Client: What kind of surface does my minibinder cover? The target is a bacterial four-helix bundle protein.

Target sequence: MLSQVIEGVVKLLGPVATLSKDRRELKDSALRAISTALDETYLYYRDLGKGSQRNMDREAQLAKYWSAAAIPMRHFDDQLASICDHKSEYWVNPDNYSDEQVVHLGIELGEVRQAYRKMLSPISSYGRR

Starting binder: QRKEFYQKSEDYLEEILKHFSPKNRKLITEFYKPAVKEISDAGGLDDDDVREELQDLPLVLFFLFFVVSSPQ

Backbone model:
Amino acid sequence: MLSQVIEGVVKLLGPVATLSKDRRELKDSALRAISTALDETYLYYRDLGKGSQRNMDREAQLAKYWSAAAIPMRHFDDQLASICDHKSEYWVNPDNYSDEQVVHLGIELGEVRQAYRKMLSPISSYGRR
Amino acid sequence: QRKEFYQKSEDYLEEILKHFSPKNRKLITEFYKPAVKEISDAGGLDDDDVREELQDLPLVLFFLFFVVSSPQ
């Protein structure tokens, strides 16, 4: 699974100089959509791990974020789009959580997210204009 | 400035990779190192394009981790 996902990602990340304007806009749209879906999913797992109750409105919102990510992703790779659609379908009817499983996932996602955002730190100091 | 960024990025990459299996660490490293090298070698690109490309790599790593760690 991961190697196929990486192959799709290579198509998405092609060097900026070789992308047409339309492809760059599609790439930005796809990345922005998965960024939102990932952050909101992480925040939901974090809150559940801290003792928040299931929230059907937030779960419906998560399904919408992942569905929205699948749309621009179709232009890059069918496997990536399918992964986004599968995540959307999951949040339509998510499993009952074990407390330990949710806490562990929320902590691990938080640690990985913190590391990735520290990788952005020198770039982020310039800001986007 | 670019050299310091890439060294710091490799340090934080190792922080992320510890959460992956040895097989997946290898796959991610084989993807990440060429991507960073291509950005490093693109000295003719304007700085905004380079900055934008560098921002995409960390997000993709987070996405890859989520894909392998999700309970579904």
């Amino acid at each position: 699974m991961l190697s196929q996902v990486i192959e799709g990602v290579v198509k998405l990340l092609g060097p900026v100089a070789t992308l047409s304007k339309d492809r760059r806009e599609l790439k930005d749209s796809a990345l922005r959509a998965i960024s939102t879906a990932l952050d909101e999913t992480y925040l939901y797992y974090r809150d559940l791990g801290k003792g928040s109750q299931r929230n059907m409105d937030r779960e419906a919102q998560l399904a919408k974020y992942w569905s929205a990510a699948a749309i621009p992703m179709r232009h890059f790779d069918d496997q990536l789009a399918s992964i986004c659609d599968h995540k959307s379908e999951y949040w339509v009817n998510p499993d009952n959580y074990s407390d330990e499983q949710v806490v562990h996932l929320g902590i691990e996602l938080g640690e990985v997210r913190q590391a990735y955002r520290k990788m952005l730190s020198p770039i982020s100091s310039y800001g986007r204009r | 400035q670019r050299k310091e960024f890439y060294q710091k990025s490799e340090d934080y990459l190792e922080e992320i990779l510890k959460h992956f299996s040895p097989k997946n660490r290898k796959l991610i490293t084989e993807f990440y190192k060429p991507a960073v090298k291509e950005i490093s070698d693109a000295g003719g690109l304007d700085d905004d394009d380079v900055r934008e490309e560098l921002q995409d790599l960390p997000l993709v790593l987070f996405f890859l981790f989520f894909v392998v760690s999700s309970p579904q």

Consultant: It covers a largely hydrophobic stretch of the target's helices, with charged residues around the rim. The binder's third helix lies along it, flanked by the first two. All structures here are modelled, and each effect comes from a computed assessment of the interface, not a measurement.

Client: What does F63Y do? Binder Phe63, in the third helix, rests against target Ile34, Leu38 and Trp66.

Consultant: It is predicted to diminish binding severely, and no reliable pose emerges. Tyrosine adds only a hydroxyl, so this nonpolar pocket probably lacks the room or a hydrogen-bonding partner for it. The starting binder remains the parent sequence, the best so far and the basis for the next design.

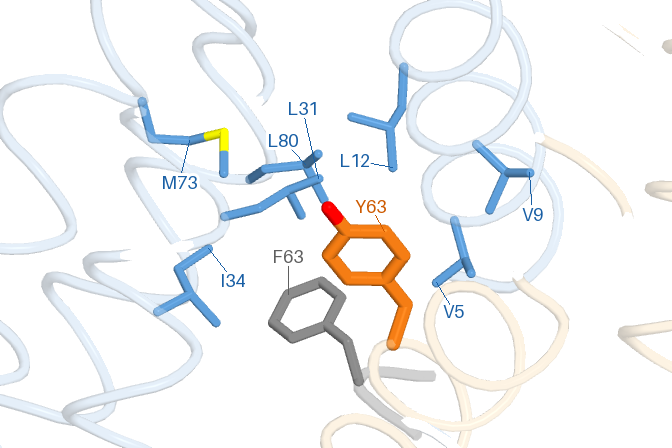
F63Y near target Leu31, Ile34 and Leu80, with the old side chain gray, the new one orange and target residues blue. Each close-up shows one of several predicted models, with close polar atoms joined by dashes; the description keeps to bonds found in a majority of the models.

Client: And F31D? Phe31, in the binder's second helix, covers target Ile6, Val9, Val10 and Leu13.

Consultant: Expect a sharp reduction in affinity, so the mutation is dropped. The binder cannot be placed with confidence. Burying a carboxylate against that aliphatic patch would probably cost water contacts and return little.

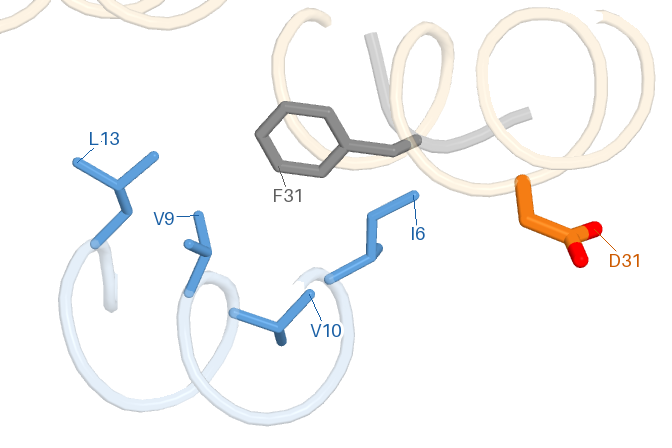
F31D, laid onto the parent's pose, beside target Ile6, Val9, Val10 and Leu13.

Client: What about F62A? That third-helix ring lies against target Leu38, Arg113 and Tyr116.

Consultant: This design is predicted to diminish binding greatly and is set aside. Its pose is uncertain too, but a methyl group presumably leaves empty much of the space the ring fills.

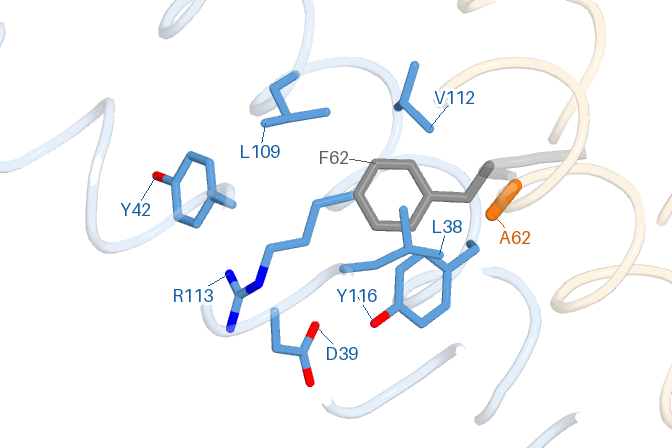
F62A amid target Leu38, Arg113 and Tyr116.

Client: Suppose L59F and F63S come together. Binder Leu59 touches target Leu31, Ser35 and Tyr116, one turn from Phe63 in its pocket.

Consultant: The pair is expected to reduce affinity steeply, leaving the parent sequence as it is. There is no trustworthy pose. Serine may leave the pocket hollow and Phe59 may crowd its neighbors, but their effects cannot be separated.

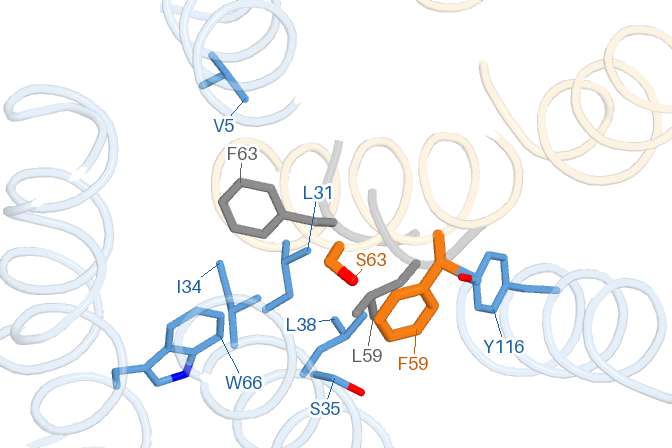
L59F and F63S with target Leu31, Ile34, Ser35, Trp66 and Tyr116.

Client: How does F65W fare? Binder Phe65, in the third helix, meets target Glu108, Leu109 and Val112.

Consultant: It is predicted to boost binding and joins the parent sequence. Trp65 meets the same residues, and its broader ring probably covers them more fully. Elsewhere, binder Val67 reaches target Ile83, while binder Glu52 loses its salt bridge to target Arg24.

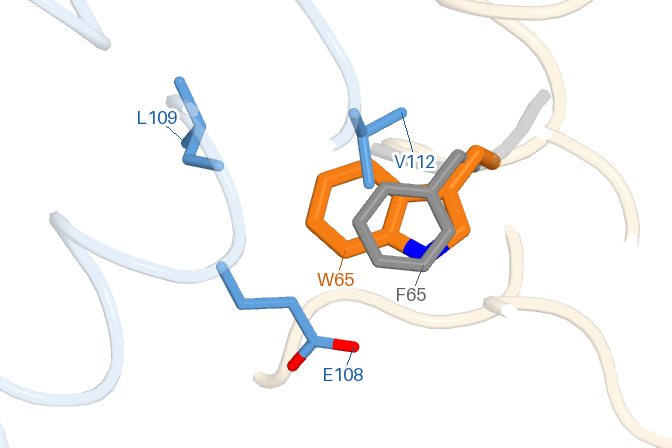
F65W against target Glu108, Leu109 and Val112.

Client: What if I16M accompanies F62A? Ile16, in the binder's first helix, touches target Val112, Ala115 and Tyr116. Phe62 now spans target Leu38, Leu109, Val112, Arg113 and Tyr116.

Consultant: A large reduction in affinity is expected, and neither is kept. Met16 no longer reaches Val112, Ala62 only grazes Leu38 and Val112, and binder Phe63 slips off Leu38. F62A alone was already damaging in the predictions, so the missing ring is the likelier cause.

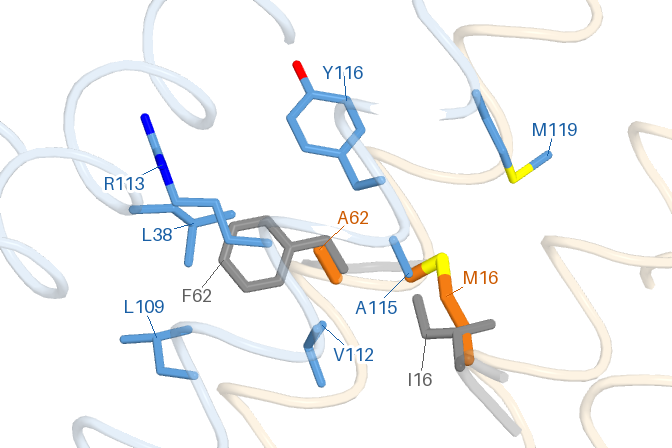
I16M and F62A near target Leu38, Val112, Ala115 and Tyr116.

Client: Take F31L with P58F. Binder Phe31 now contacts target Ile6 and Val10, and Pro58, in the third helix, contacts target Tyr116, Met119, Leu120 and Ile123.

Consultant: Together they are predicted to boost binding substantially, and both enter the parent sequence. Leu31 sits on Ile6 and Val9, and Phe58 on Met119. The binder also shifts: its Glu4 reaches target Ile123, and its Lys8 meets Met119 and hydrogen-bonds to the backbone of target Lys118, though some contacts elsewhere are lost. Leucine preserves the nonpolar character that aspartate removed, and replacing proline may regularize the helix, but neither mutation can take the credit alone.

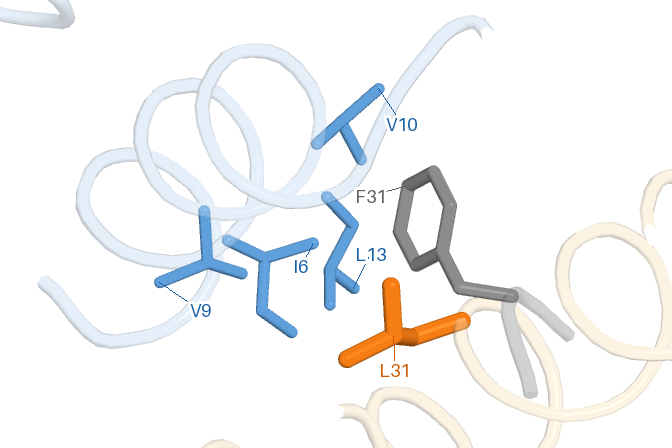
F31L beside target Ile6, Val9, Val10 and Leu13.

Client: Then K8Y? Lys8, in the binder's first helix, hydrogen-bonds to the backbone of target Lys118 and Ser121 and lies against Met119 and Ile123.

Consultant: That is expected to reduce affinity, so lysine stays. Tyr8 keeps only the Ile123 contact, which binder Glu4 and Phe5 both lose. Lysine's flexible, charged tip probably suits the backbone carbonyls at this helix end better than a rigid ring does.

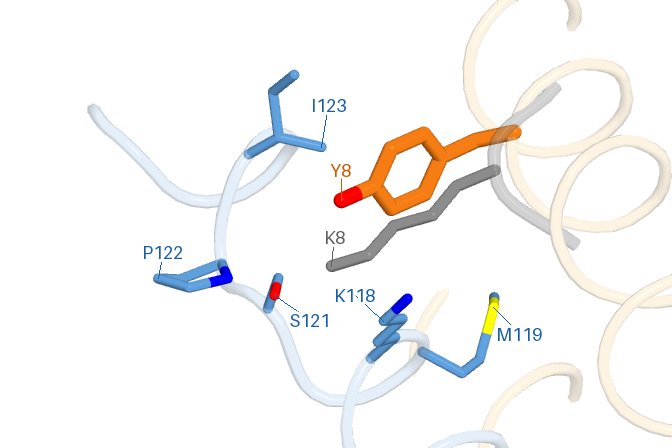
K8Y by target Lys118, Met119, Ser121 and Ile123.

Client: How about I28F plus A42W? Ile28, in the binder's second helix, touches target Leu2, and Ala42, in a loop, touches target Ala17.

Consultant: Binding is predicted to diminish considerably, and the design is discarded. Phe28 adds a contact with target Ile6 and Trp42 stays on Ala17, yet binder Lys8 loses its backbone hydrogen bonds and Glu4 leaves Ile123. The added bulk may unseat the binder, though which ring would be responsible is unclear.

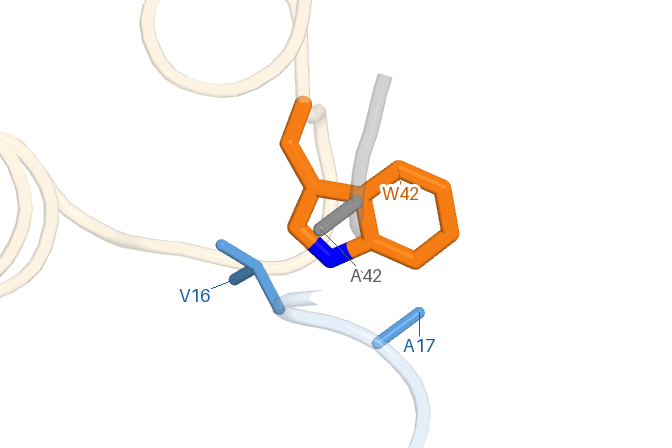
A42W next to target Val16 and Ala17.

Client: What happens with V60A? Binder Val60, in the third helix, rests on target Val9 and Leu13.

Consultant: Affinity is expected to stay about the same, and the parent sequence keeps valine. Ala60 gives up Val9 but holds Leu13, suggesting that a small nonpolar side chain is enough here.

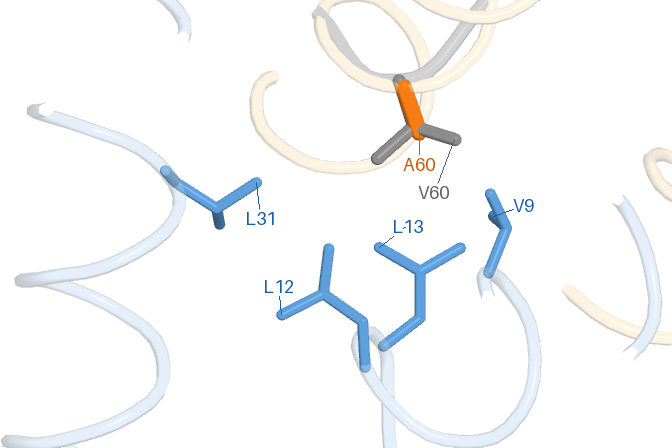
V60A near target Val9 and Leu13.

Client: And F58N? Binder Phe58 leans on target Met119.

Consultant: This mutation is expected to enhance affinity, and it is carried forward. Asn58 touches both Met119 and Tyr116. Binder Tyr12 trades target Lys118 for Ala115 and Tyr116, and binder Ile16 moves from Ala115 to Val112. The smaller side chain may let the first helix settle better. It also suggests that the earlier gain did not depend on having a ring at 58.

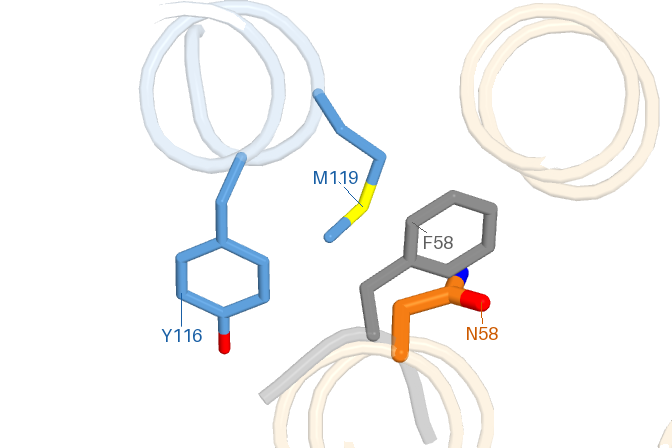
F58N with target Tyr116 and Met119.

Client: What does F63Q do? Binder Phe63 now sits among target Ile34, Trp66 and Cys84.

Consultant: It is predicted to diminish binding drastically and is rejected. No dependable pose appears. As with tyrosine, a polar group probably goes unsatisfied in this pocket, and here the ring is gone too.

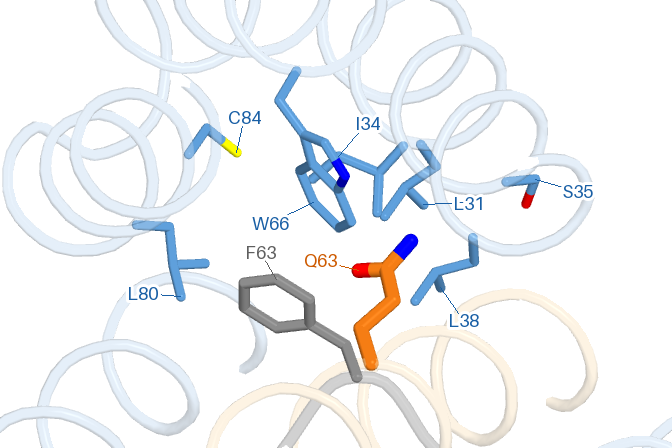
F63Q among target Ile34, Trp66 and Cys84.

Client: Consider F63P with Q72R. Phe63 occupies that same pocket, and Gln72, at the binder's tail, only brushes target His86, Lys87 and Tyr90.

Consultant: Affinity is expected to be greatly reduced, so the parent sequence stands. Again the model finds no convincing placement. Proline would remove the ring and could distort the helix, making it the likelier culprit, although arginine's part is unknown.

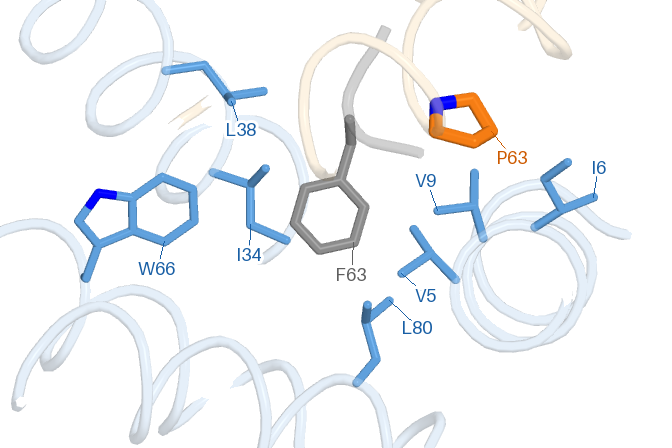
F63P near target Ile34, Leu38 and Trp66.

Client: What about Q72N alone, at that lightly touching tail?

Consultant: Predicted binding is essentially unchanged, and the mutation is not adopted. Asn72 hydrogen-bonds to the backbone of target His86 and lies against Tyr90. On a mobile, exposed terminus, such a bond may merely replace one with water.

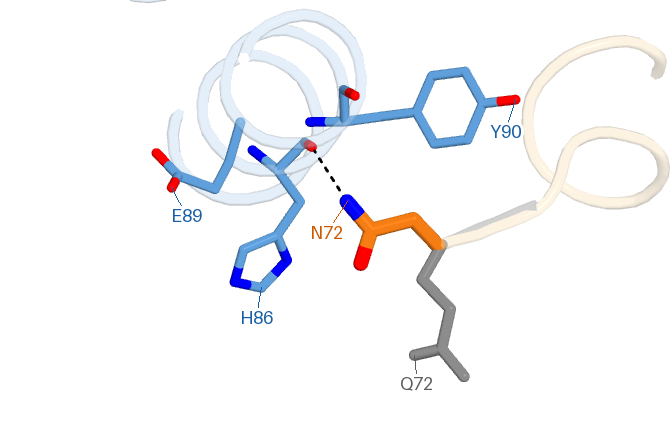
Q72N beside target His86, Glu89 and Tyr90.

Client: How does V67E do? Binder Val67, late in the third helix, touches target Ile83.

Consultant: No real change in affinity is expected, so valine remains. Glu67 keeps the Ile83 contact and forms a salt bridge with target Lys87, while binder Phe63 exchanges target Cys84 for Ile83. The cost of partly dehydrating the charges may cancel their attraction.

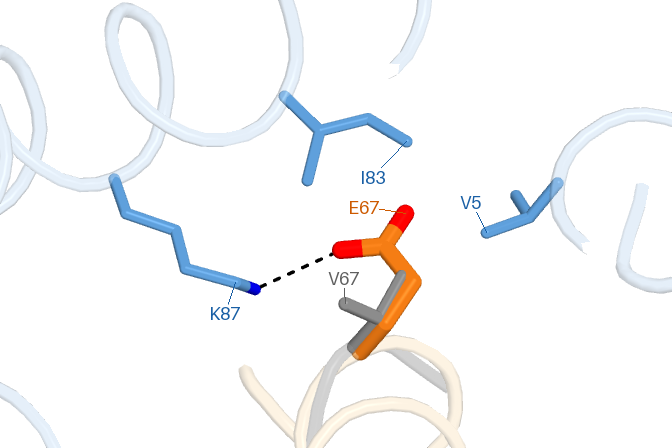
V67E with target Ile83 and Lys87.

Client: What does F62A do in the current parent sequence? The ring still spans target Leu38, Leu109, Val112, Arg113 and Tyr116.

Consultant: It is predicted to diminish binding, though less severely than before, and is left out. Ala62 hardly reaches Leu38 and Val112. Binder Tyr12 and Asn58 lose target Met119, and the backbone of binder Gln55 loses its hydrogen bond to Tyr116. The mutations adopted since may cushion the loss, but the ring still appears important.

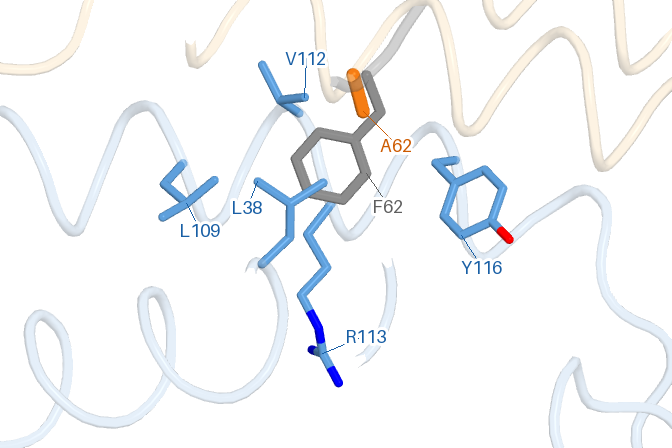
F62A surrounded by target Leu38, Leu109, Val112, Arg113 and Tyr116.

Client: And E53R? Glu53, in the binder's third helix, touches target Val16 and forms salt bridges with Arg24 and Lys27.

Consultant: The design is predicted to leave binding about level, and the parent sequence is unchanged. Arg53 loses the salt bridges but stays on Val16 and hydrogen-bonds to its backbone, while binder Leu31 loses target Val9. Tolerance of a charge reversal suggests that these salt bridges contribute little, or that the new bond compensates.

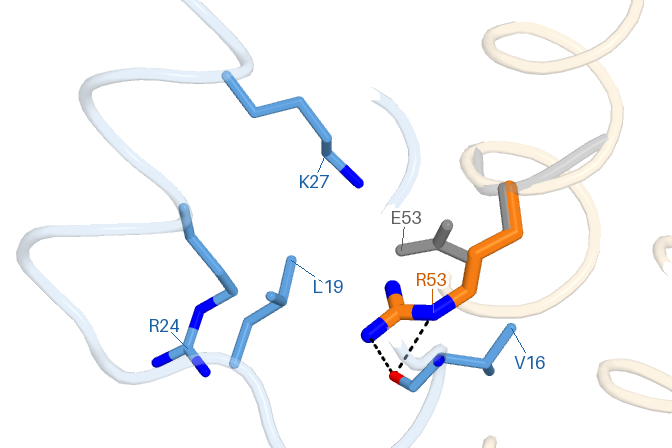
E53R near target Val16, Arg24 and Lys27.

Client: Which design is best overall?

Consultant: The one that differs from the start by F31L, P58N and F65W. Its interface is modelled confidently, and it is predicted to bind far better than the starting binder.

Final sequence: QRKEFYQKSEDYLEEILKHFSPKNRKLITELYKPAVKEISDAGGLDDDDVREELQDLNLVLFFLWFVVSSPQ

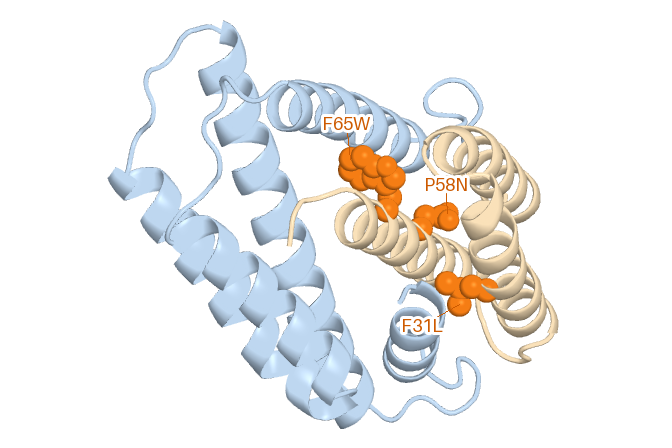
The whole final complex, with the target pale blue, the binder pale orange and the side chains that differ from the start as orange spheres.

Client: So what does this target want from a binder?

Consultant: The predictions favor a hydrophobic third helix anchored by phenylalanines: Phe62 between target Leu38 and Tyr116, and Phe63 against target Ile34 and Trp66. They prefer tryptophan at binder position 65, over target Leu109 and Val112, and asparagine over phenylalanine at 58. Position 31 suits a nonpolar residue such as leucine, facing target Ile6 and Val9, and Lys8 suits the target backbone around Ser121. Binder Leu59, Leu64 and Phe66 also line the interface, but none is changed on its own.

Positions 53, 60, 67 and 72 tolerate some change, although new polar contacts there bring no predicted gain. The predictions argue against shrinking Phe62, putting a polar group or proline at 63, placing an acid at 31 or tyrosine at 8, and enlarging 28 and 42 together.